The starting design is a 65-residue helical minibinder that lays its third helix across the strands and nearby loops of its target, a ubiquitin-like domain-containing protein from Bilateria.

Target sequence: QINLKLILVSGKTKEFLFYPSDCVGVITQHVYENWPSGWSDEVLPPRNILRLIYQGRFLHGNVTLGALHLHPGSTTVMHLVMREQLPEPNYQGLV

Starting design: SREEVVRRYLRLGKEIAKEYGLEPSEEFRRRVVRMVENNPEGVSREEAKLLLKAIIISMLLEKSQ

Here is the predicted structure of the unmutated complex.
């Protein structure tokens, strides 16, 4: 299994174990469903969505940990961020 | 231009770094440039804030080791 150290924008961290076959969508759903007790004061509004940042970019939900060439036995750092998904407007571009 | 995008992100990133207590450095600039390169189609302002926060938090954690 692959050890992911997830970092919130608050600086709180928690480690999770996943398989190389797990995609980002599965990972974020698992973390949502198994929200750590140490993160209890991090509010998760129902409309927030979780995203992963790795190496300076957002990971697409279909990307697997195996596709990133991550290996068991080492710890990989990713940032777990919350983006509010509003009905309107969905995206307003910077630049 | 790419240079203008980098300048905007550096300005935004410096403001966020101040909130986190990270002094801007050449390493910070290099990571911001890399972020722009890794996102050639651009990102929204909100996405940029999250990416910049990630850079800053990673740098702070690295310094505490």
């Amino acid at each position: 299994q692959i050890n992911l150290k997830l970092i919130l924008v608050s600086g709180k961290t928690k480690e999770f174990l996943f398989y190389p076959s797990d995609c980002v969508g599965v990972i974020t759903q698992h973390v949502y469903e198994n929200w750590p007790s140490g993160w209890s004061d991090e509010v998760l509004p129902p409309r927030n969505i979780l995203r992963l940042i790795y190496q300076g970019r957002f990971l697409h939900g279909n990307v697997t940990l195996g596709a990133l060439h991550l290996h068991p036995g080492s710890t990989t750092v990713m940032h777990l961020v919350m983006r509010e998904q509003l009905p309107e407007p969905n995206y307003q571009g910077l630049v | 231009s790419r240079e203008e995008v980098v300048r905007r992100y550096l300005r935004l990133g410096k403001e966020i770094a101040k909130e986190y207590g990270l002094e801007p450095s050449e390493e910070f600039r290099r990571r911001v440039v890399r972020m722009v390169e890794n996102n050639p189609e651009g990102v929204s302002r909100e996405e940029a804030k999250l990416l910049l926060k990630a850079i800053i938090i990673s740098m702070l954690l690295e310094k505490s080791q």

Along that helix, the binder's L50 rests on the target's F58 and V81, L51 on I53, R57 and F58, and A54 on I53 and H79. Its K53 and I57 cover the target's V9, and L61 meets I7. The binder's E47 forms a salt bridge with the target's R51, and S58 hydrogen-bonds to H79. Outside the helix, the binder's Y20, N38 and N39 hydrogen-bond to the target's backbone at V9, Q55 and G56, respectively.

Every structure and outcome here is computed, not measured. Each mutant is made from the best design so far and compared with it.

## V43P and A54N

Does predicted binding get worse or better with V43P and A54N? Much worse, and no reliable bound structure emerges. The binder's V43 is a loop residue with no lasting target contact, whereas A54 sits against the target's I53 and H79. A larger, polar asparagine may not fit there, though proline could also distort the loop.

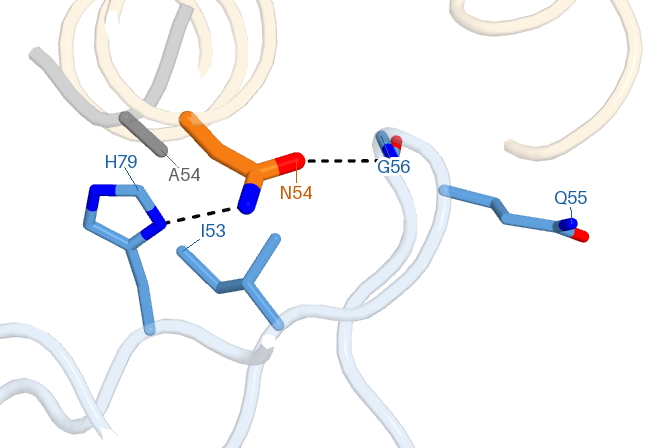
A54N near the target's I53, Q55, G56 and H79, with the old side chain gray, the new one orange and target residues blue. In every panel, a dashed line is a polar contact in that particular model; the text counts only contacts that most of the models share.

## A48G and L51F

If A48G and L51F were made, would binding suffer? Yes, it is predicted to suffer badly, leaving no trustworthy placement on the target. Phenylalanine may be too broad for the space the binder's L51 fills among the target's I53, R57 and F58. A48 makes no steady contact, but glycine there could loosen the third helix.

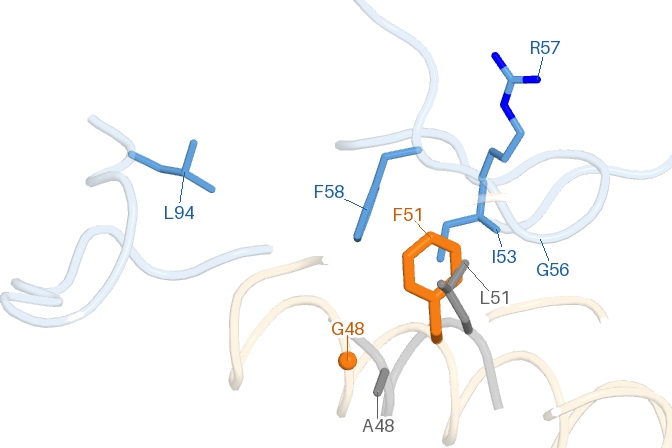
L51F and A48G with the target's I53, G56, R57, F58 and L94.

## Y20I and N38E

Suppose Y20I and N38E were introduced. What would happen to binding? Little change is predicted. The binder's I20 cannot make tyrosine's hydrogen bond to the backbone of the target's V9. Its E38 gives up the bond to the backbone of Q55 and only grazes the target's Q55, G56 and R57. Neither original bond seems essential.

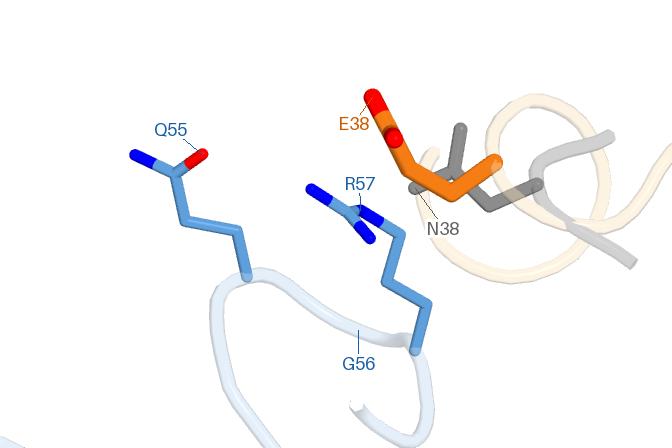
N38E beside the target's Q55, G56 and R57.

## E47L and A54V

How would E47L and A54V change engagement with the target? They weaken predicted engagement sharply, and the binder finds no dependable position. Leucine at 47 cannot form a salt bridge with the target's R51, while valine adds branched bulk where alanine meets the target's I53 and H79. Either could be responsible.

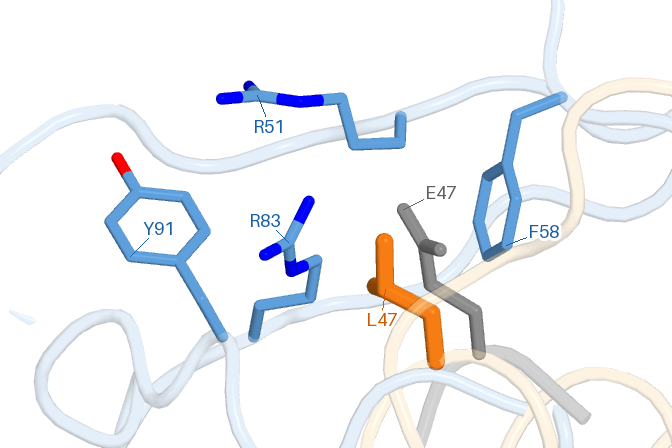
E47L with the target's R51, F58, R83 and Y91.

## L51Y and L61I

Does the mutant with L51Y and L61I enhance binding? No, it greatly reduces predicted binding and yields no credible complex. Like phenylalanine, tyrosine may crowd the target's I53, R57 and F58. Isoleucine is a milder change to the side chain resting on the target's I7, so suspicion falls mainly on the ring.

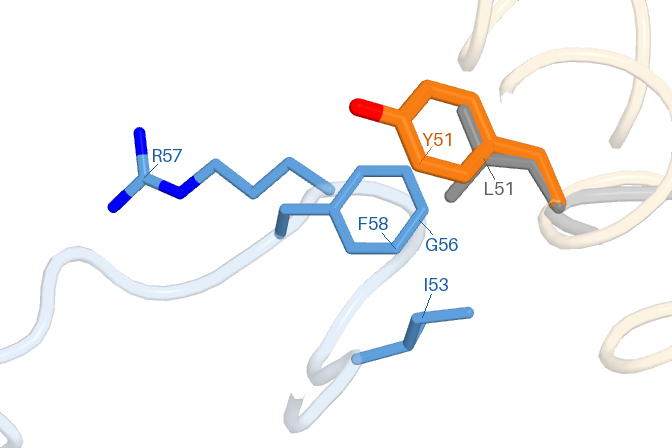
L51Y, laid onto the earlier design's pose, with the target's I53, G56, R57 and F58.

## R8K and S58D

Is binding better or worse with R8K and S58D? Better, the prediction says, and this mutant becomes the best design so far. The binder's D58 keeps serine's hydrogen bond to the target's H79, and the neighboring I57 now packs against that histidine too. A carboxylate may be the stronger partner for it. K8 loses only arginine's faint touch on the target's V95, although its share in the gain is not separated out.

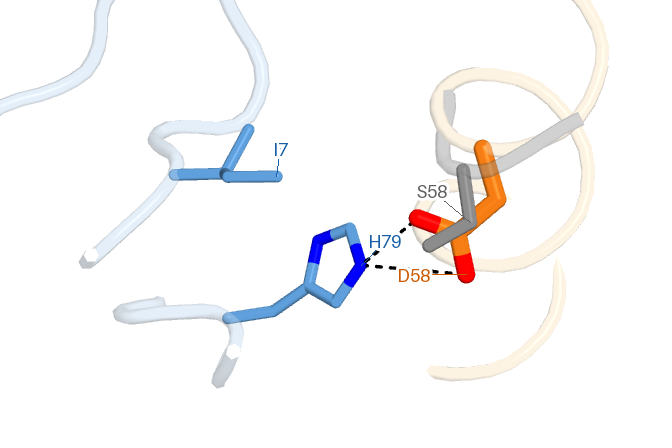
S58D beside the target's I7 and H79.

## A54Y and L61S

Would binding suffer if A54Y and L61S were made? Yes, the predicted loss is large, with no convincing bound arrangement. Tyrosine probably cannot squeeze in where the binder's A54 meets the target's I53 and H79. Serine also removes the hydrophobic side chain that covers the target's I7. Still, three different enlargements at position 54 have now accompanied the same collapse.

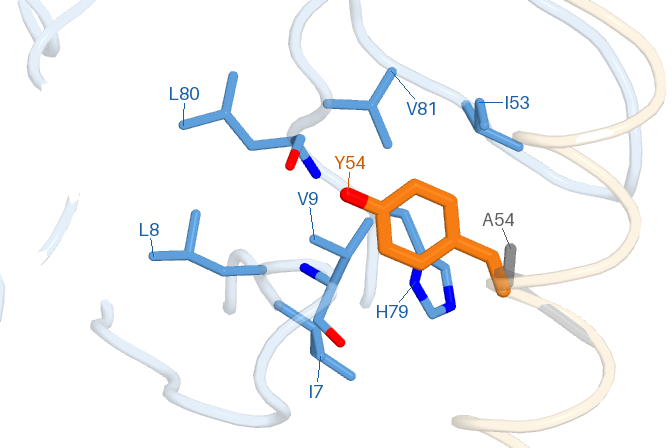
A54Y, laid onto the earlier design's pose, with the target's I7, L8, V9, I53, H79, L80 and V81.

## E47Q and L50K

What would happen to binding if E47Q and L50K were introduced? It is predicted to weaken, and the binder settles in a different position. Before, its E47 pairs with the target's R51 and R83, and L50 packs on F58 and V81. Afterward, K50 rests on the target's P87, which Q47 merely brushes. Removing a negative charge and adding a positive one probably suits this arginine-rich patch poorly.

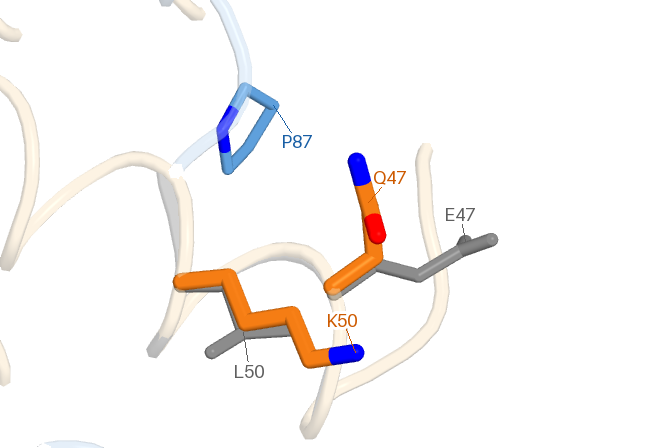
L50K and E47Q near the target's P87, with the old binder laid onto the new pose.

## V5A and N38R

How would V5A and N38R change the binder's engagement? They strengthen it in the prediction, and both are carried forward. In the best design so far, the binder's N38 lies against the target's R57 and bonds to it through its own backbone. R38 instead packs on the target's Q55 and hydrogen-bonds to its backbone, plausibly helped by arginine's long reach. Position 5 has no steady target contact in either form, so any effect there would be indirect.

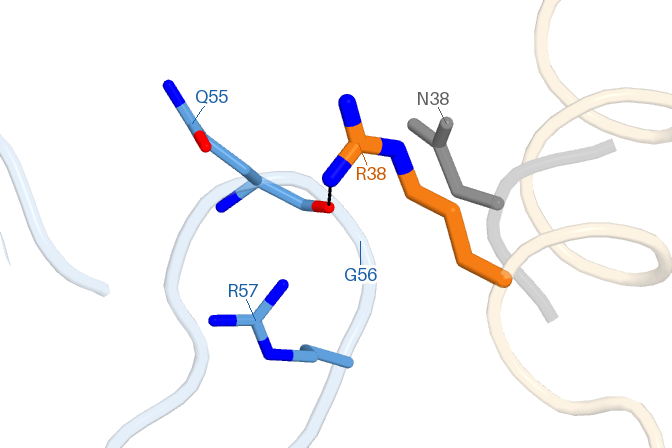
N38R with the target's Q55, G56 and R57.

## Y9N and E47D

Do Y9N and E47D enhance binding? Yes, predicted binding improves, making this the best design so far. The binder's D47 still packs on the target's F58 and keeps the salt bridge to R83, but loses the one to R51. The shorter acid may hold its charge in a better spot, though the contacts alone do not explain the gain. Position 9, in the first helix, stays clear of the target but could contribute indirectly.

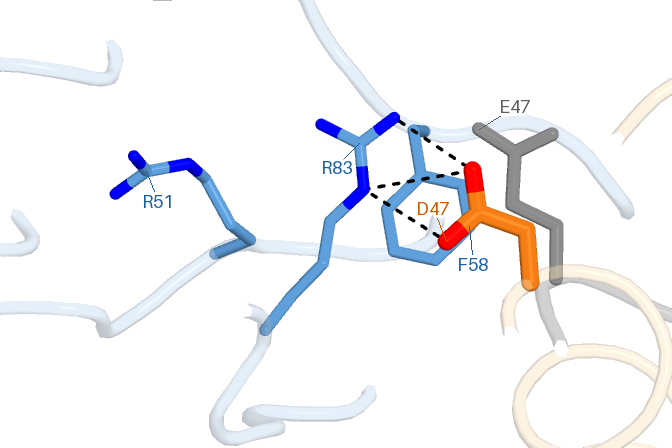
E47D with the target's R51, F58 and R83.

## R38N and D47E

Does binding get better or worse with R38N and D47E? Worse, according to the prediction. In the best design so far, the binder's R38 packs on and hydrogen-bonds with both Q55 and R57 of the target, while N38 keeps only the bond to the Q55 backbone. The binder's E47 pairs with the target's R51 in place of R83. Because A5 and N9 remain, this double reversal suggests that R38, D47 or both contribute in their own right.

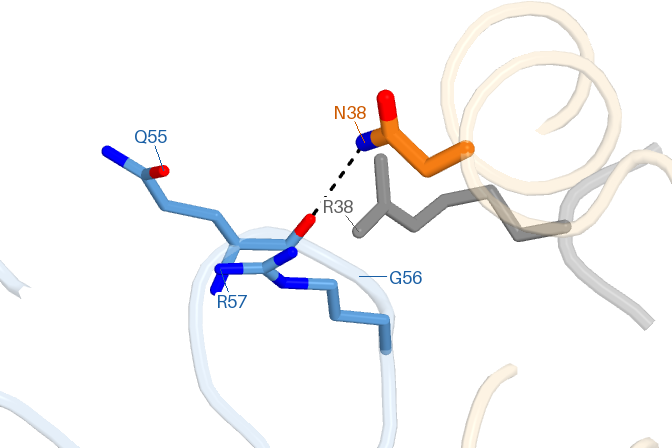
R38N beside the target's Q55, G56 and R57.

## K8R and L51A

If K8R and L51A were made, would binding suffer? Yes, severely, in the prediction. The binder's A51 still touches the target's F58 but no longer reaches I53 or R57. The interface shifts as well: the binder's L50 leaves F58 and Y20 loses its bond, while M35 and N39 find new contacts at the target's G56 and F58. Position 8 loses only a glancing touch on the target's G93, so the gap left by leucine is the likelier cause.

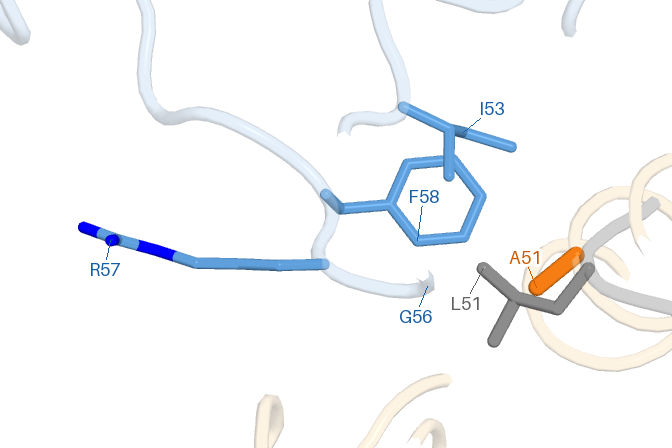
L51A with the target's I53, G56, R57 and F58.

## S1F and L61N

Suppose S1F and L61N were introduced. How would binding respond? Hardly at all, by prediction, so neither is kept. The binder's first residue stays off the target, and N61 only skims the target's I7, where leucine had packed. That contact appears dispensable, which points toward L51Y and A54Y as the trouble in the earlier mutants that also changed L61.

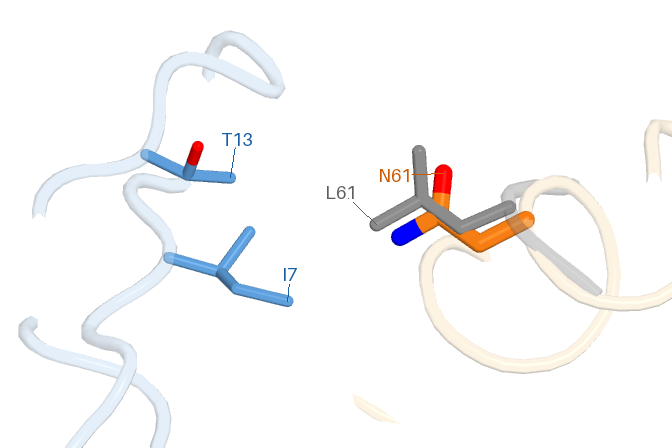
L61N near the target's I7 and T13.

## Y20R and E41Q

How would Y20R and E41Q alter engagement? They leave predicted engagement about the same. Arginine, like tyrosine, can donate a hydrogen bond, and the binder's R20 preserves the one to the backbone of the target's V9. Its Q41 gains a light touch on the target's L94, while R38 stops packing on R57. These look like minor exchanges at the rim, and neither substitution is kept.

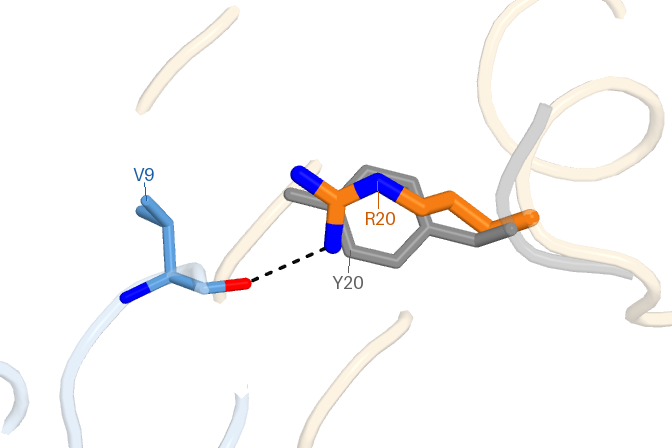
Y20R beside the target's V9.

## R2M and G42Q

Does the mutant with R2M and G42Q enhance binding? No, predicted binding is essentially unaltered, and the best design so far stands. The binder's position 2 has no steady target contact either way, and Q42 loses glycine's marginal contact with the target's V95. The binder's R38 again comes off the target's R57, suggesting that this packing matters little.

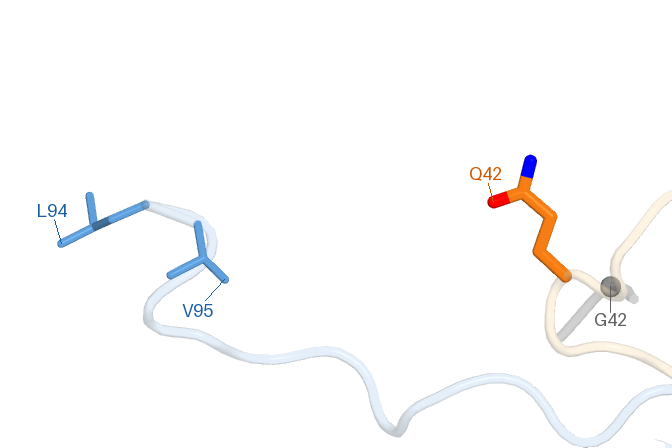
G42Q near the target's L94 and V95.

## V43I and D58N

Is binding worse or better with V43I and D58N? Worse, as modelled, even though the binder's I43 gains a backbone-to-backbone hydrogen bond with the target's V95, where valine had only grazed G93 and L94. The binder's N58 still packs on and hydrogen-bonds to the target's H79, so the contacts show no obvious loss. The missing negative charge is a plausible cause, consistent with the earlier gain that included S58D.

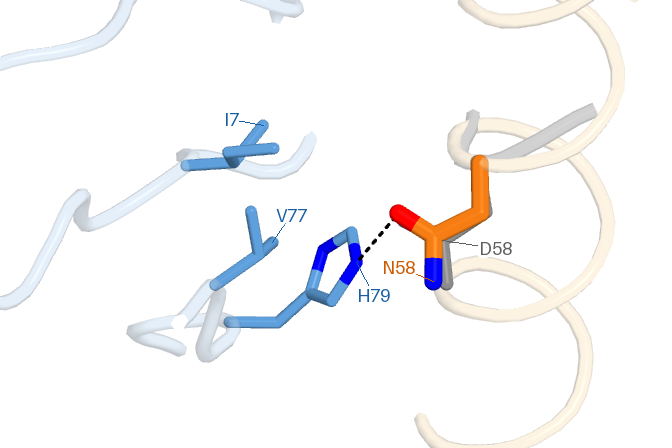
D58N with the target's I7, V77 and H79.

## Y20M and V43M

Would Y20M and V43M make binding suffer? No, it is expected to hold steady, and neither is carried forward. The binder's M20 drops the hydrogen bond at the target's V9, while M43 bonds backbone to backbone with V95. Elsewhere, the binder's E41 pairs with the target's R57 and I57 meets G11, but I57 and D58 stop packing on H79. With another substitution at 43 tolerated, D58N looks the likelier source of the previous loss.

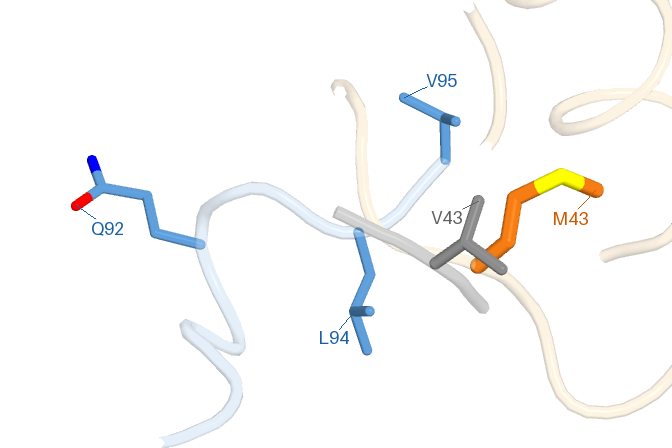
V43M near the target's Q92, L94 and V95.

## S44H and L50Q

What would happen to binding with S44H and L50Q? Little change is expected, and neither is kept. The binder's H44 gains packing on the target's L94. Its Q50 leaves the target's R83 but still covers F58 and V81 and adds a hydrogen bond to the backbone of M82, while the binder's Y20 loses its bond at V9. Position 50 seems able to take a neutral polar side chain long enough to preserve the packing.

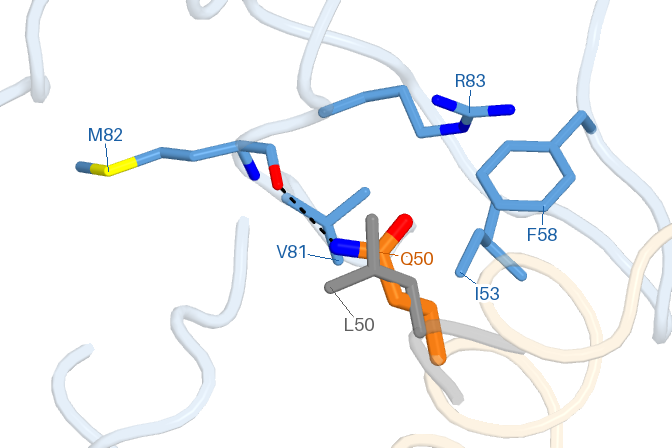
L50Q with the target's I53, F58, V81, M82 and R83.

## The resulting design

The best design overall carries V5A, R8K, Y9N, N38R, E47D and S58D. It is predicted to bind far better than the starting design, and its modelled interface is confident.

Final sequence: SREEAVRKNLRLGKEIAKEYGLEPSEEFRRRVVRMVERNPEGVSREDAKLLLKAIIIDMLLEKSQ

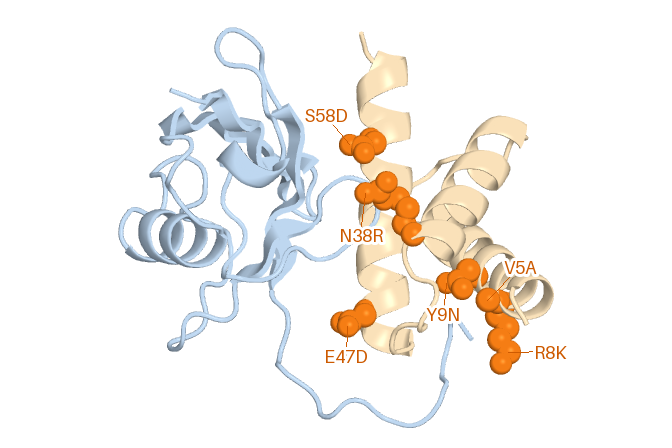
The whole final complex, with the target pale blue, the binder pale orange and side chains that differ from the start as orange spheres.

## What this target wants

The predictions favor a helix with a closely fitted center: leucine at binder position 51 against the target's I53, R57 and F58, and alanine at 54 against I53 and H79. Position 50 should cover the target's F58 and V81, as leucine and glutamine both do. The binder's K53 and I57 cover the target's V9 but were never varied.

Around that center, they favor aspartate at 47 by the target's R83, aspartate at 58 by H79, and arginine at 38 along the loop containing Q55. Binder positions 20 and 61 and the loop from 41 to 44 appear more forgiving, and extra contacts with the target's tail bring no predicted gain.

Since substitutions came in pairs, each assignment is an inference. Still, the predictions argue against enlarging A54, replacing L51 with a ring or with alanine, removing the acids at 47 and 58, or placing lysine at 50 near the target's arginines.